# Exploring substitutions in a nanobody against ribosomal protein eL19

The target is a Brassica large ribosomal subunit protein eL19 domain-containing protein.

Target sequence: MNRLRVLRRFLLNYREKNKIDKHMYHDMYKKVKGGVFKNKRVLMESIHKSKVEQAREKTLSDQFEAKRVKNKARKERKFARKEERLARGAGGGEIAVVS

Starting nanobody, numbered sequentially along the chain: QVQLQESGGGLVQAGGSLRLSCAASGIFFEFYDAAWYRQTPGKQRERIAIIRDDGSTDYVDSVKGRFTISRDDAKNTMYLQMNSLIPEDTAVYYCNLNLNFDDFNEEFWGRGTQVTVSS

In silico complex, binder last:
Amino acid sequence: MNRLRVLRRFLLNYREKNKIDKHMYHDMYKKVKGGVFKNKRVLMESIHKSKVEQAREKTLSDQFEAKRVKNKARKERKFARKEERLARGAGGGEIAVVS
Amino acid sequence: QVQLQESGGGLVQAGGSLRLSCAASGIFFEFYDAAWYRQTPGKQRERIAIIRDDGSTDYVDSVKGRFTISRDDAKNTMYLQMNSLIPEDTAVYYCNLNLNFDDFNEEFWGRGTQVTVSS
């Protein structure tokens, strides 16, 4: 019982300092209640790992958006070049044969 | 095993600057209040700057405006930027990490780095 109280107070303190968001707080709270953490050092390690993963997910999300924007710009340039070539071929090419 | 390693000390002329670093291993820096202490021979070790785990800082009057403490929890490192150094700043500078919470108290010290300010 004292172990659970100490762990919950540590977790609440960390939430109050905005060191973890409400979703991470809730997740860790359930794990404390379930007896997952045998001491404060194990809880601290779990918090650290979760924050690192959260930062990694944000980095990957930002990279994905940057790639999406770059690919859209590339496709737009490719399309514009194709339209320019077609217009130039039709207007500056042979009178040709076909028409 | 927890280790704190100071670096960046040395000899500097008055008016000069130094940047001290303290790198931690065996712990996660983010959970601790971090502080710089200094000690001259025959005197007690004095805390000169602290940066808490929430980023708040405090300094003793003798270094305010000249020294800046900072931390990079992702690199497990804290820093002390020392500007406008005077001979009275000559001391061994120590890195300190402290966590006081309920029944759990942890304190770690580095080995110290010498700073010598010549006139």

All structures and binding changes described here were predicted by computation, and none was measured.

## Candidate 1

The starting design, the first reference, received phenylalanine 31 to asparagine and glutamate 106 to threonine. Phe31 in CDR1 had packed against target Phe10, Tyr14, Met44 and Ile47, while Glu106 in CDR3 formed a salt bridge with target Arg41.

Given these substitutions, the candidate was expected to fall short of the reference in binding. No reliable pose emerged. Losing the hydrophobic ring, the charge pair or both may have been responsible.

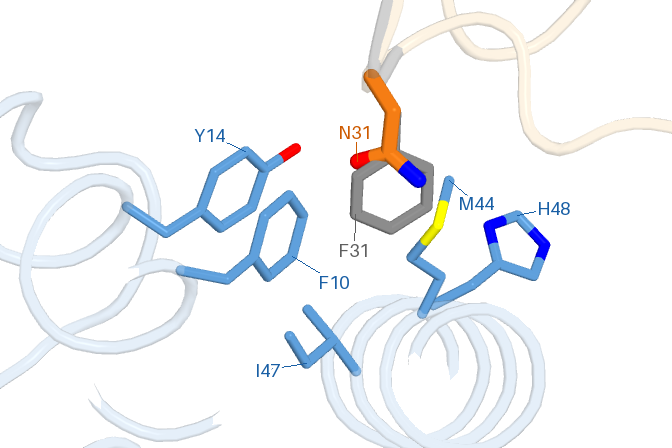
Phenylalanine 31 to asparagine near target Phe10, Tyr14, Met44 and Ile47, with the old side chain gray, the new one orange and target residues blue. These views use one predicted model apiece and draw its polar contacts as dashes; the text counts only contacts that most of the models share.

## Candidate 2

In CDR3, this candidate changed aspartate 103 to phenylalanine and asparagine 105 to proline. Asp103 had grazed target Val6, and Asn105 had no lasting contact.

With this pair in the binder, predicted affinity rose. Phe103 packed against target Met1 and Arg9, and binder Asn100 gained a backbone hydrogen bond to Lys17, although salt bridges to Arg9 and Lys51 disappeared. Pro105 made no steady contact. The added nonpolar packing plausibly helped, as might a stiffer loop. This candidate became the reference.

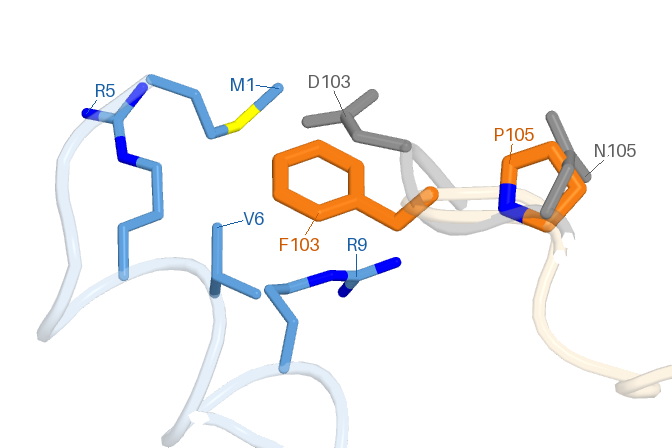
Aspartate 103 to phenylalanine and asparagine 105 to proline, with target Met1, Val6 and Arg9.

## Candidate 3

Next came aspartate 53 to tryptophan and asparagine 100 to aspartate. Asp53 in CDR2 had formed a salt bridge with target Lys17 and met Lys19 through packing and a backbone hydrogen bond. Asn100 had also bonded to Lys17.

In this binder, the substitutions sharply reduced predicted binding. The model could not place the candidate confidently. A bulky, neutral ring probably suited the lysines poorly, though Asp100 may have contributed.

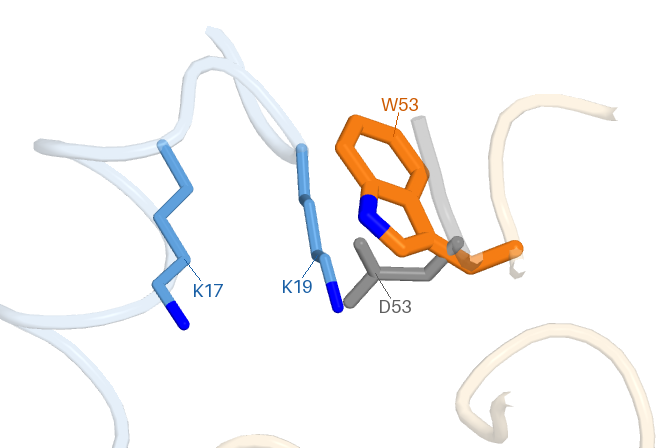
Aspartate 53 to tryptophan beside target Lys17 and Lys19.

## Candidate 4

This candidate combined leucine 99 to tryptophan with glutamate 106 to tyrosine. Leu99 had rested against target Lys40, and Glu106 had formed salt bridges with Lys40 and Arg41.

The computed verdict was a large loss in affinity, with no dependable pose. Tyrosine could not replace the acid's charge, and tryptophan may have crowded the site.

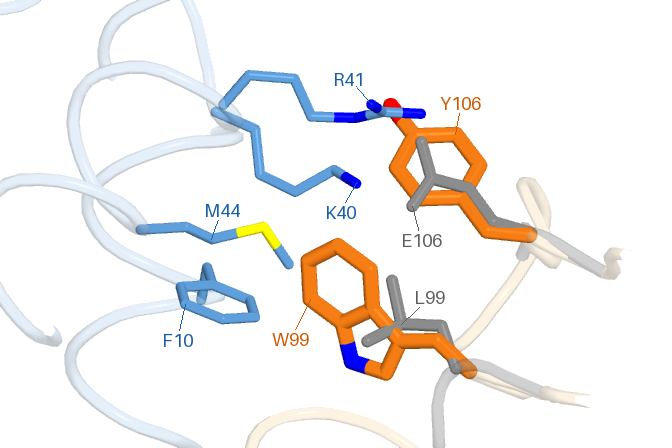
Leucine 99 to tryptophan and glutamate 106 to tyrosine, with target Phe10, Lys40, Arg41 and Met44.

## Candidate 5

The substitutions were glutamate 30 to aspartate and phenylalanine 103 to leucine. Glu30 in CDR1 had packed and hydrogen-bonded with target His48, while Phe103 lay against Met1 and Arg9.

The candidate was expected to roughly equal the reference in binding. Asp30 only brushed His48 and nearby residues, but Leu103 packed on target Val6 and Arg9. Binder Asp102 regained its Arg9 salt bridge as Asn100 lost its Lys17 bond. Position 103 apparently tolerated another hydrophobic side chain. The reference was kept.

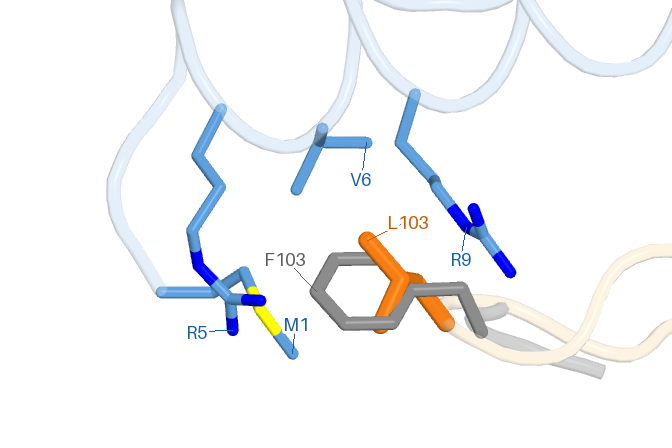
Phenylalanine 103 to leucine near target Met1, Val6 and Arg9.

## Candidate 6

Here the changes were phenylalanine 28 to tyrosine, phenylalanine 104 to tyrosine and glutamate 106 to phenylalanine. Phe28 in CDR1 had packed against target Glu45 and His48, Phe104 had skimmed Lys40, and Glu106 had paired with Lys40 and Arg41.

Once these entered the binder, predicted affinity fell steeply and the pose became uncertain. Removing the acid was again a possible cause, but the added hydroxyl groups could not be ruled out.

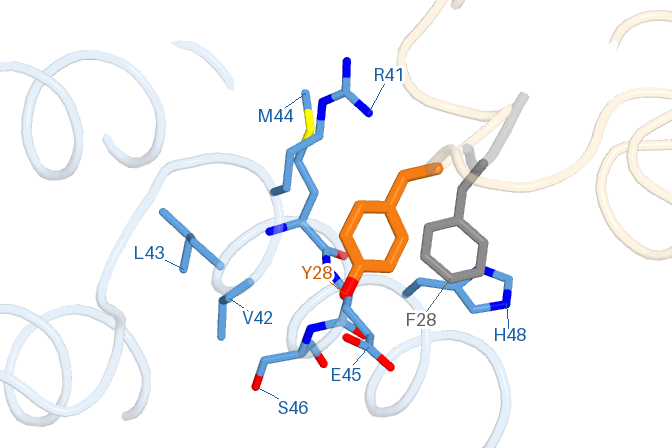
Phenylalanine 28 to tyrosine near target Met44, Glu45 and His48.

## Candidate 7

This candidate carried phenylalanine 28 to leucine, aspartate 53 to alanine and phenylalanine 101 to aspartate. Phe28 had contacted target Glu45 and His48, Asp53 had held Lys17 and Lys19, and Phe101 in CDR3 had packed on Arg9, Phe10 and Lys40.

Together they greatly weakened modelled binding, leaving no trustworthy pose. Alanine could not form a salt bridge, and a charge beside target Phe10 was probably unfavorable.

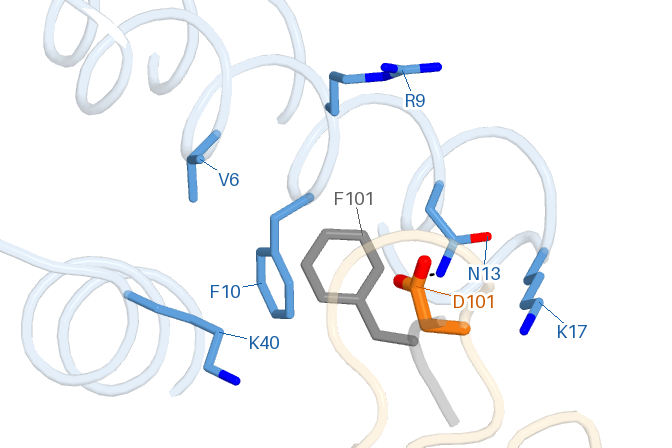
Phenylalanine 101 to aspartate near target Arg9, Phe10 and Lys40.

## Candidate 8

Phenylalanine 31 to tyrosine was paired with phenylalanine 103 to histidine. Phe31 had sat among target Phe10, Tyr14, Met44 and Ile47, and Phe103 against Met1 and Arg9.

The prediction read as a major loss in affinity, and no pose was convincing. Both substitutions kept a ring but added polarity, which may have been costly on these packing surfaces.

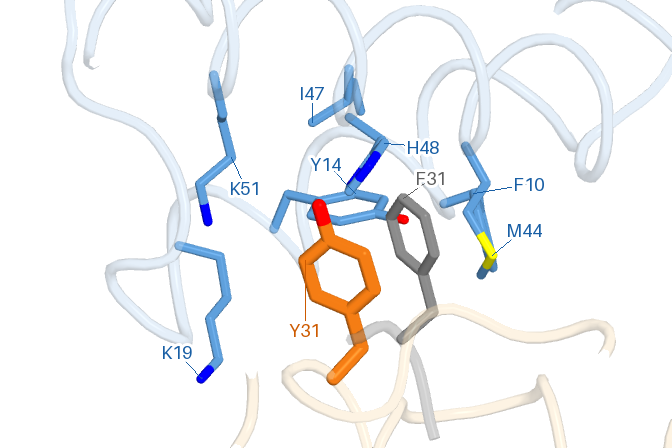
Phenylalanine 31 to tyrosine among target Phe10, Tyr14, Met44 and Ile47.

## Candidate 9

The substitutions were threonine 57 to isoleucine in CDR2, with aspartate 102 to glycine and phenylalanine 104 to tryptophan in CDR3. Thr57 and Asp102 had lacked stable contacts, and Phe104 had only just reached target Lys40.

Given these changes, the candidate was expected to surpass the reference in binding. Trp104 packed against target Val6, Leu7, Phe10 and Lys40, while Ile57 and Gly102 made no steady contact. The larger ring likely covered a hydrophobic patch, although its effect was not isolated. All three substitutions passed into the new reference.

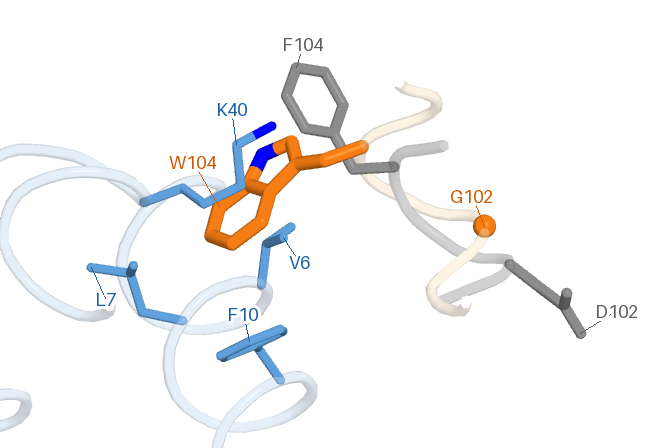
Phenylalanine 104 to tryptophan and aspartate 102 to glycine, with target Val6, Leu7, Phe10 and Lys40.

## Candidate 10

This candidate introduced arginine 52 to aspartate and aspartate 58 to asparagine in CDR2, plus proline 105 to aspartate. None of the old residues had touched the target consistently.

With these in place, predicted affinity fell. Asp105 merely grazed target Lys40. Elsewhere, binder Glu30 and Trp104 gained contacts, while Leu99, Asn100 and Phe103 lost theirs with Met44, Lys17 and Arg9, respectively. Direct contacts offered little explanation, so the effect may have come through loop shape.

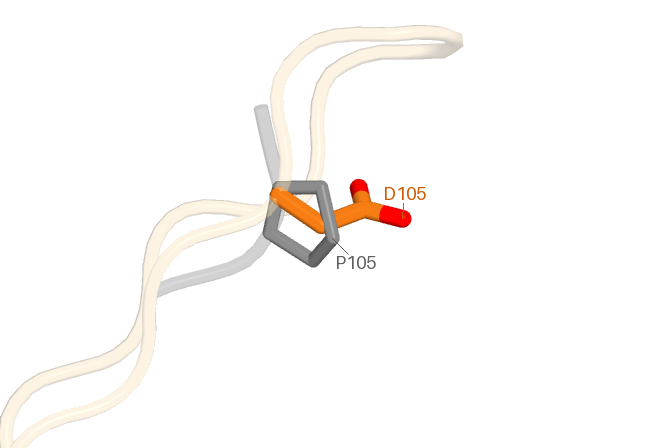
Proline 105 to aspartate, with no target residue close enough to draw.

## Candidate 11

Arginine 52 to aspartate returned alongside phenylalanine 101 to leucine. Arg52 had no regular target partner, whereas Phe101 had packed on target Val6, Arg9, Phe10 and Asn13.

In this binder, the pair greatly reduced predicted binding. Leu101 retained only Phe10, which binder Trp104 no longer packed against, and Asp52 made no steady contact. Since both candidates carrying Asp52 had declined, Arg52 may have supported the binding loops indirectly.

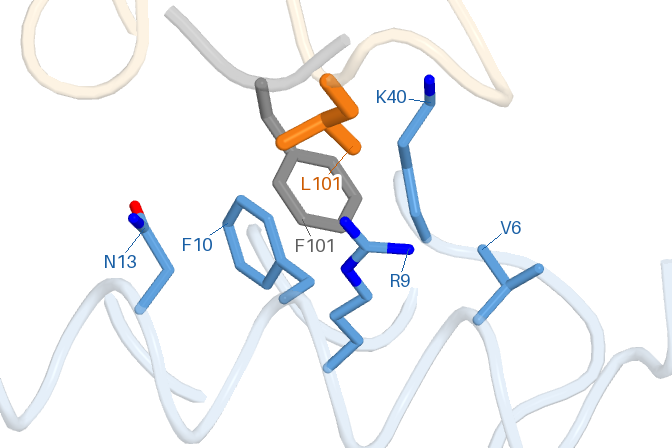
Phenylalanine 101 to leucine near target Val6, Arg9, Phe10 and Asn13.

## Candidate 12

The changes were aspartate 53 to tyrosine, phenylalanine 101 to leucine and phenylalanine 103 to aspartate. Asp53 had engaged target Lys17 and Lys19, Phe101 the surface around Phe10, and Phe103 the side of Arg9.

The modelled outcome was a severe loss in affinity, without a credible pose. The missing Lys17 salt bridge was again a suspect, as was the charge at position 103.

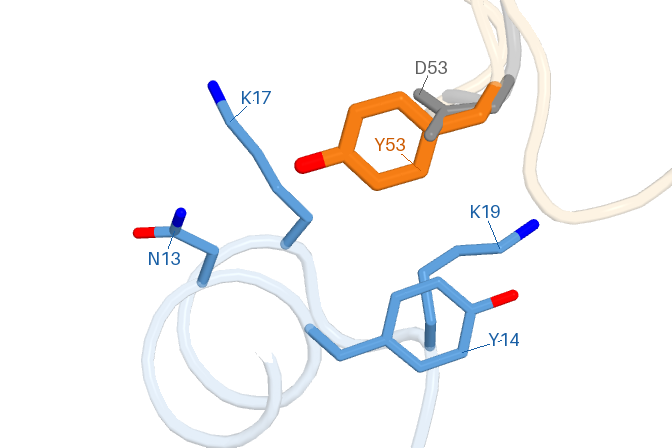
Aspartate 53 to tyrosine near target Lys17 and Lys19.

## Candidate 13

This candidate joined glutamate 30 to aspartate, aspartate 58 to asparagine and phenylalanine 103 to aspartate. Glu30 had a hydrogen bond to target His48 and a salt bridge to Lys51, Asp58 had no persistent contact, and Phe103 packed on Arg9.

The candidate was expected to bind less well than the reference. The shorter Asp30 kept His48 but lost Lys51, and Asp103 formed a salt bridge with Arg9. That exposed charge pair may have been worth less than the packing it replaced.

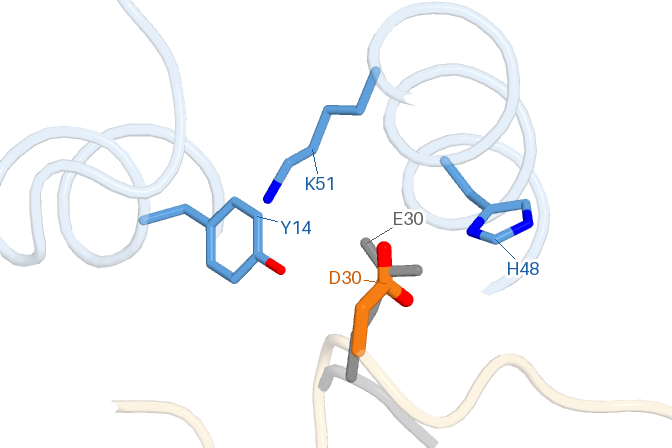
Glutamate 30 to aspartate near target Tyr14, His48 and Lys51.

## Candidate 14

Tryptophan 104 to phenylalanine came with glutamate 106 to aspartate. Trp104 had covered target Val6, Leu7, Phe10 and Lys40, and Glu106 had formed a salt bridge with Lys40.

When both were introduced, predicted affinity dropped. Asp106 preserved the salt bridge, but Phe104 reached only Val6, and binder Asn100 lost its Lys17 bond. The smaller ring was the likelier cause, consistent with candidate 9.

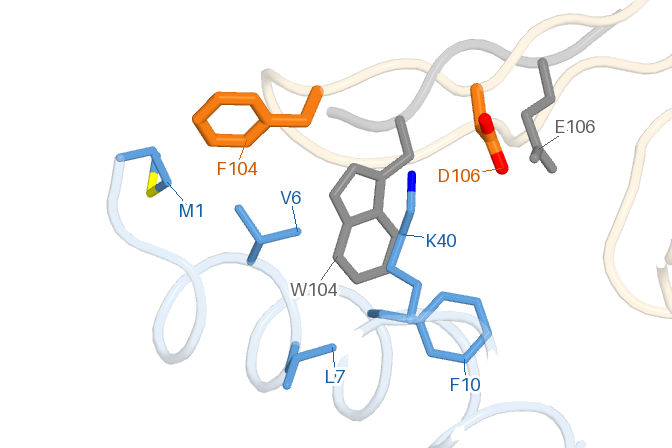
Tryptophan 104 to phenylalanine and glutamate 106 to aspartate, with target Val6, Leu7, Phe10 and Lys40.

## Candidate 15

The substitutions were glycine 26 to asparagine, phenylalanine 28 to tryptophan and aspartate 53 to asparagine. Gly26 in CDR1 had no steady contact, Phe28 lay against target Glu45 and His48, and Asp53 bonded to Lys17 and Lys19.

This combination cut predicted binding heavily and left the pose unresolved. Asparagine kept aspartate's size without its charge, suggesting that the charge mattered, though the CDR1 changes could also have been responsible.

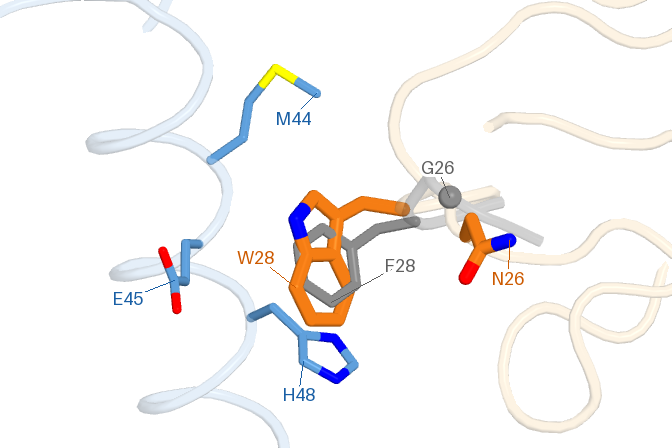
Phenylalanine 28 to tryptophan and glycine 26 to asparagine, with target Met44, Glu45 and His48.

## Candidate 16

This candidate paired phenylalanine 101 to leucine with proline 105 to aspartate. Phe101 had contacted target Val6, Arg9, Phe10 and Asn13, while Pro105 had no lasting partner.

The prediction pointed to a gain in affinity. Leu101 packed only on Phe10, and Asp105 made no steady contact. However, binder Phe103 now also reached target Phe10, and Trp104 reached Met44, while Leu99, Asn100 and Glu106 lost contacts with Met44, Lys17 and Lys40, respectively.

The smaller leucine may have let neighboring rings settle closer. Both substitutions had appeared in unsuccessful candidates, so their value probably depended on the accompanying changes. This candidate became the reference.

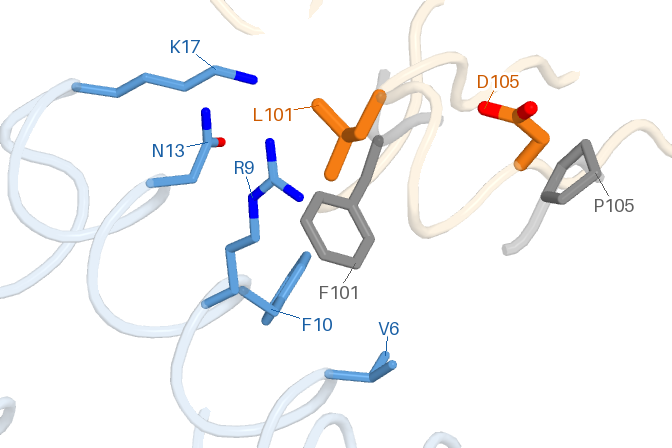
Phenylalanine 101 to leucine and proline 105 to aspartate, with target Val6, Arg9, Phe10 and Asn13.

## Candidate 17

The changes were isoleucine 27 to proline, phenylalanine 28 to valine and phenylalanine 103 to proline. Ile27 had brushed target Arg41, Phe28 had packed on Glu45 and His48, and Phe103 on Arg9 and Phe10.

The candidate was expected to fall far short of the reference in binding, and it had no reliable pose. Two packing rings were gone, and the prolines may have distorted CDR1 and CDR3.

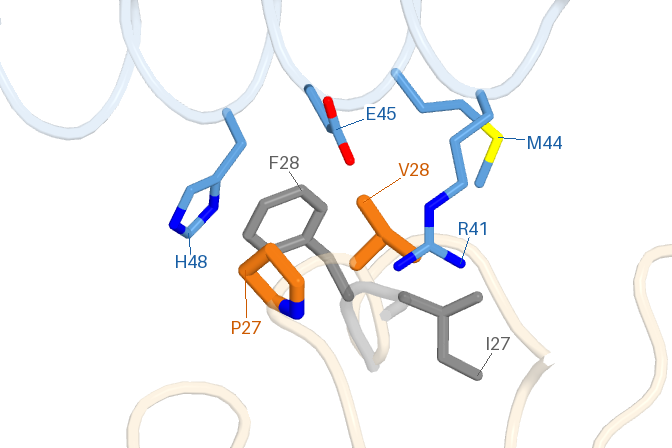
Phenylalanine 28 to valine and isoleucine 27 to proline, with target Arg41, Glu45 and His48.

## Candidate 18

Tyrosine 32 to aspartate was combined with leucine 101 to histidine. Tyr32 in CDR1 had lightly touched target Arg41 and Met44, and Leu101 had packed against Phe10.

With these substitutions, predicted affinity fell sharply, and the binder could not be placed with confidence. Polar groups beside Phe10 and Met44 probably suited that hydrophobic surface poorly.

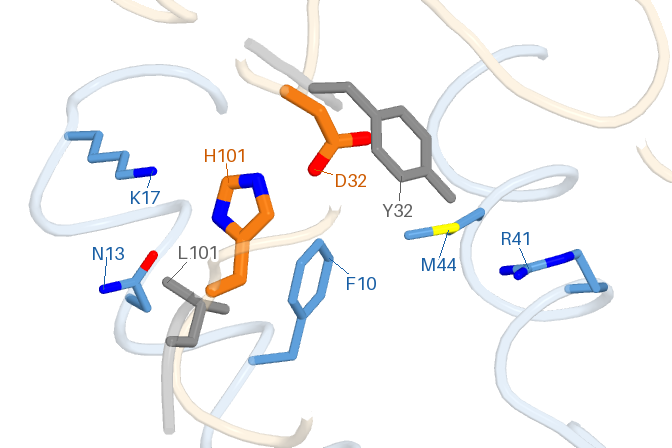
Leucine 101 to histidine and tyrosine 32 to aspartate, with target Phe10, Arg41 and Met44.

## What the predictions favor

Candidate 16 was the best overall, predicted to bind far better than the start, with a moderately confident interface. It had acquired Ile57, Leu101, Gly102, Phe103, Trp104 and Asp105.

Final sequence: QVQLQESGGGLVQAGGSLRLSCAASGIFFEFYDAAWYRQTPGKQRERIAIIRDDGSIDYVDSVKGRFTISRDDAKNTMYLQMNSLIPEDTAVYYCNLNLNLGFWDEEFWGRGTQVTVSS

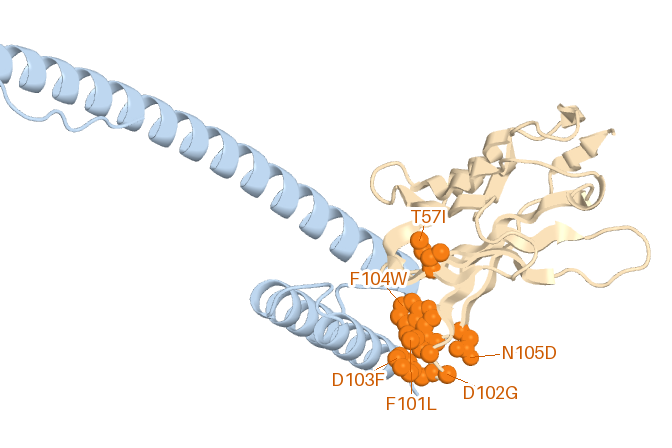
The final complex, with the target pale blue, the binder pale orange and side chains that differ from the start as orange spheres.

The predictions favored hydrophobic coverage of the target's helical surface around Phe10. Binder Phe31 packed on Phe10, Tyr14, Met44 and Ile47, and the large Trp104 ring spanned Val6, Leu7, Phe10, Lys40 and Met44. Positions 101 and 103 appeared to suit leucine or phenylalanine, depending on their neighbors. Binder Phe28, against target Glu45 and His48, was never replaced successfully.

Around this core, the predictions favored acids facing the target's basic residues: binder Asp53 at Lys17 and Lys19, Glu30 at His48 and Lys51, and Glu106 at Arg41.

Substitutions always came in groups, so individual effects remained inferences. With that caveat, the predictions argued against removing the charge at binder position 53 or 106, adding polarity at 31, 101 or 103, shrinking Trp104, or replacing Arg52 with aspartate.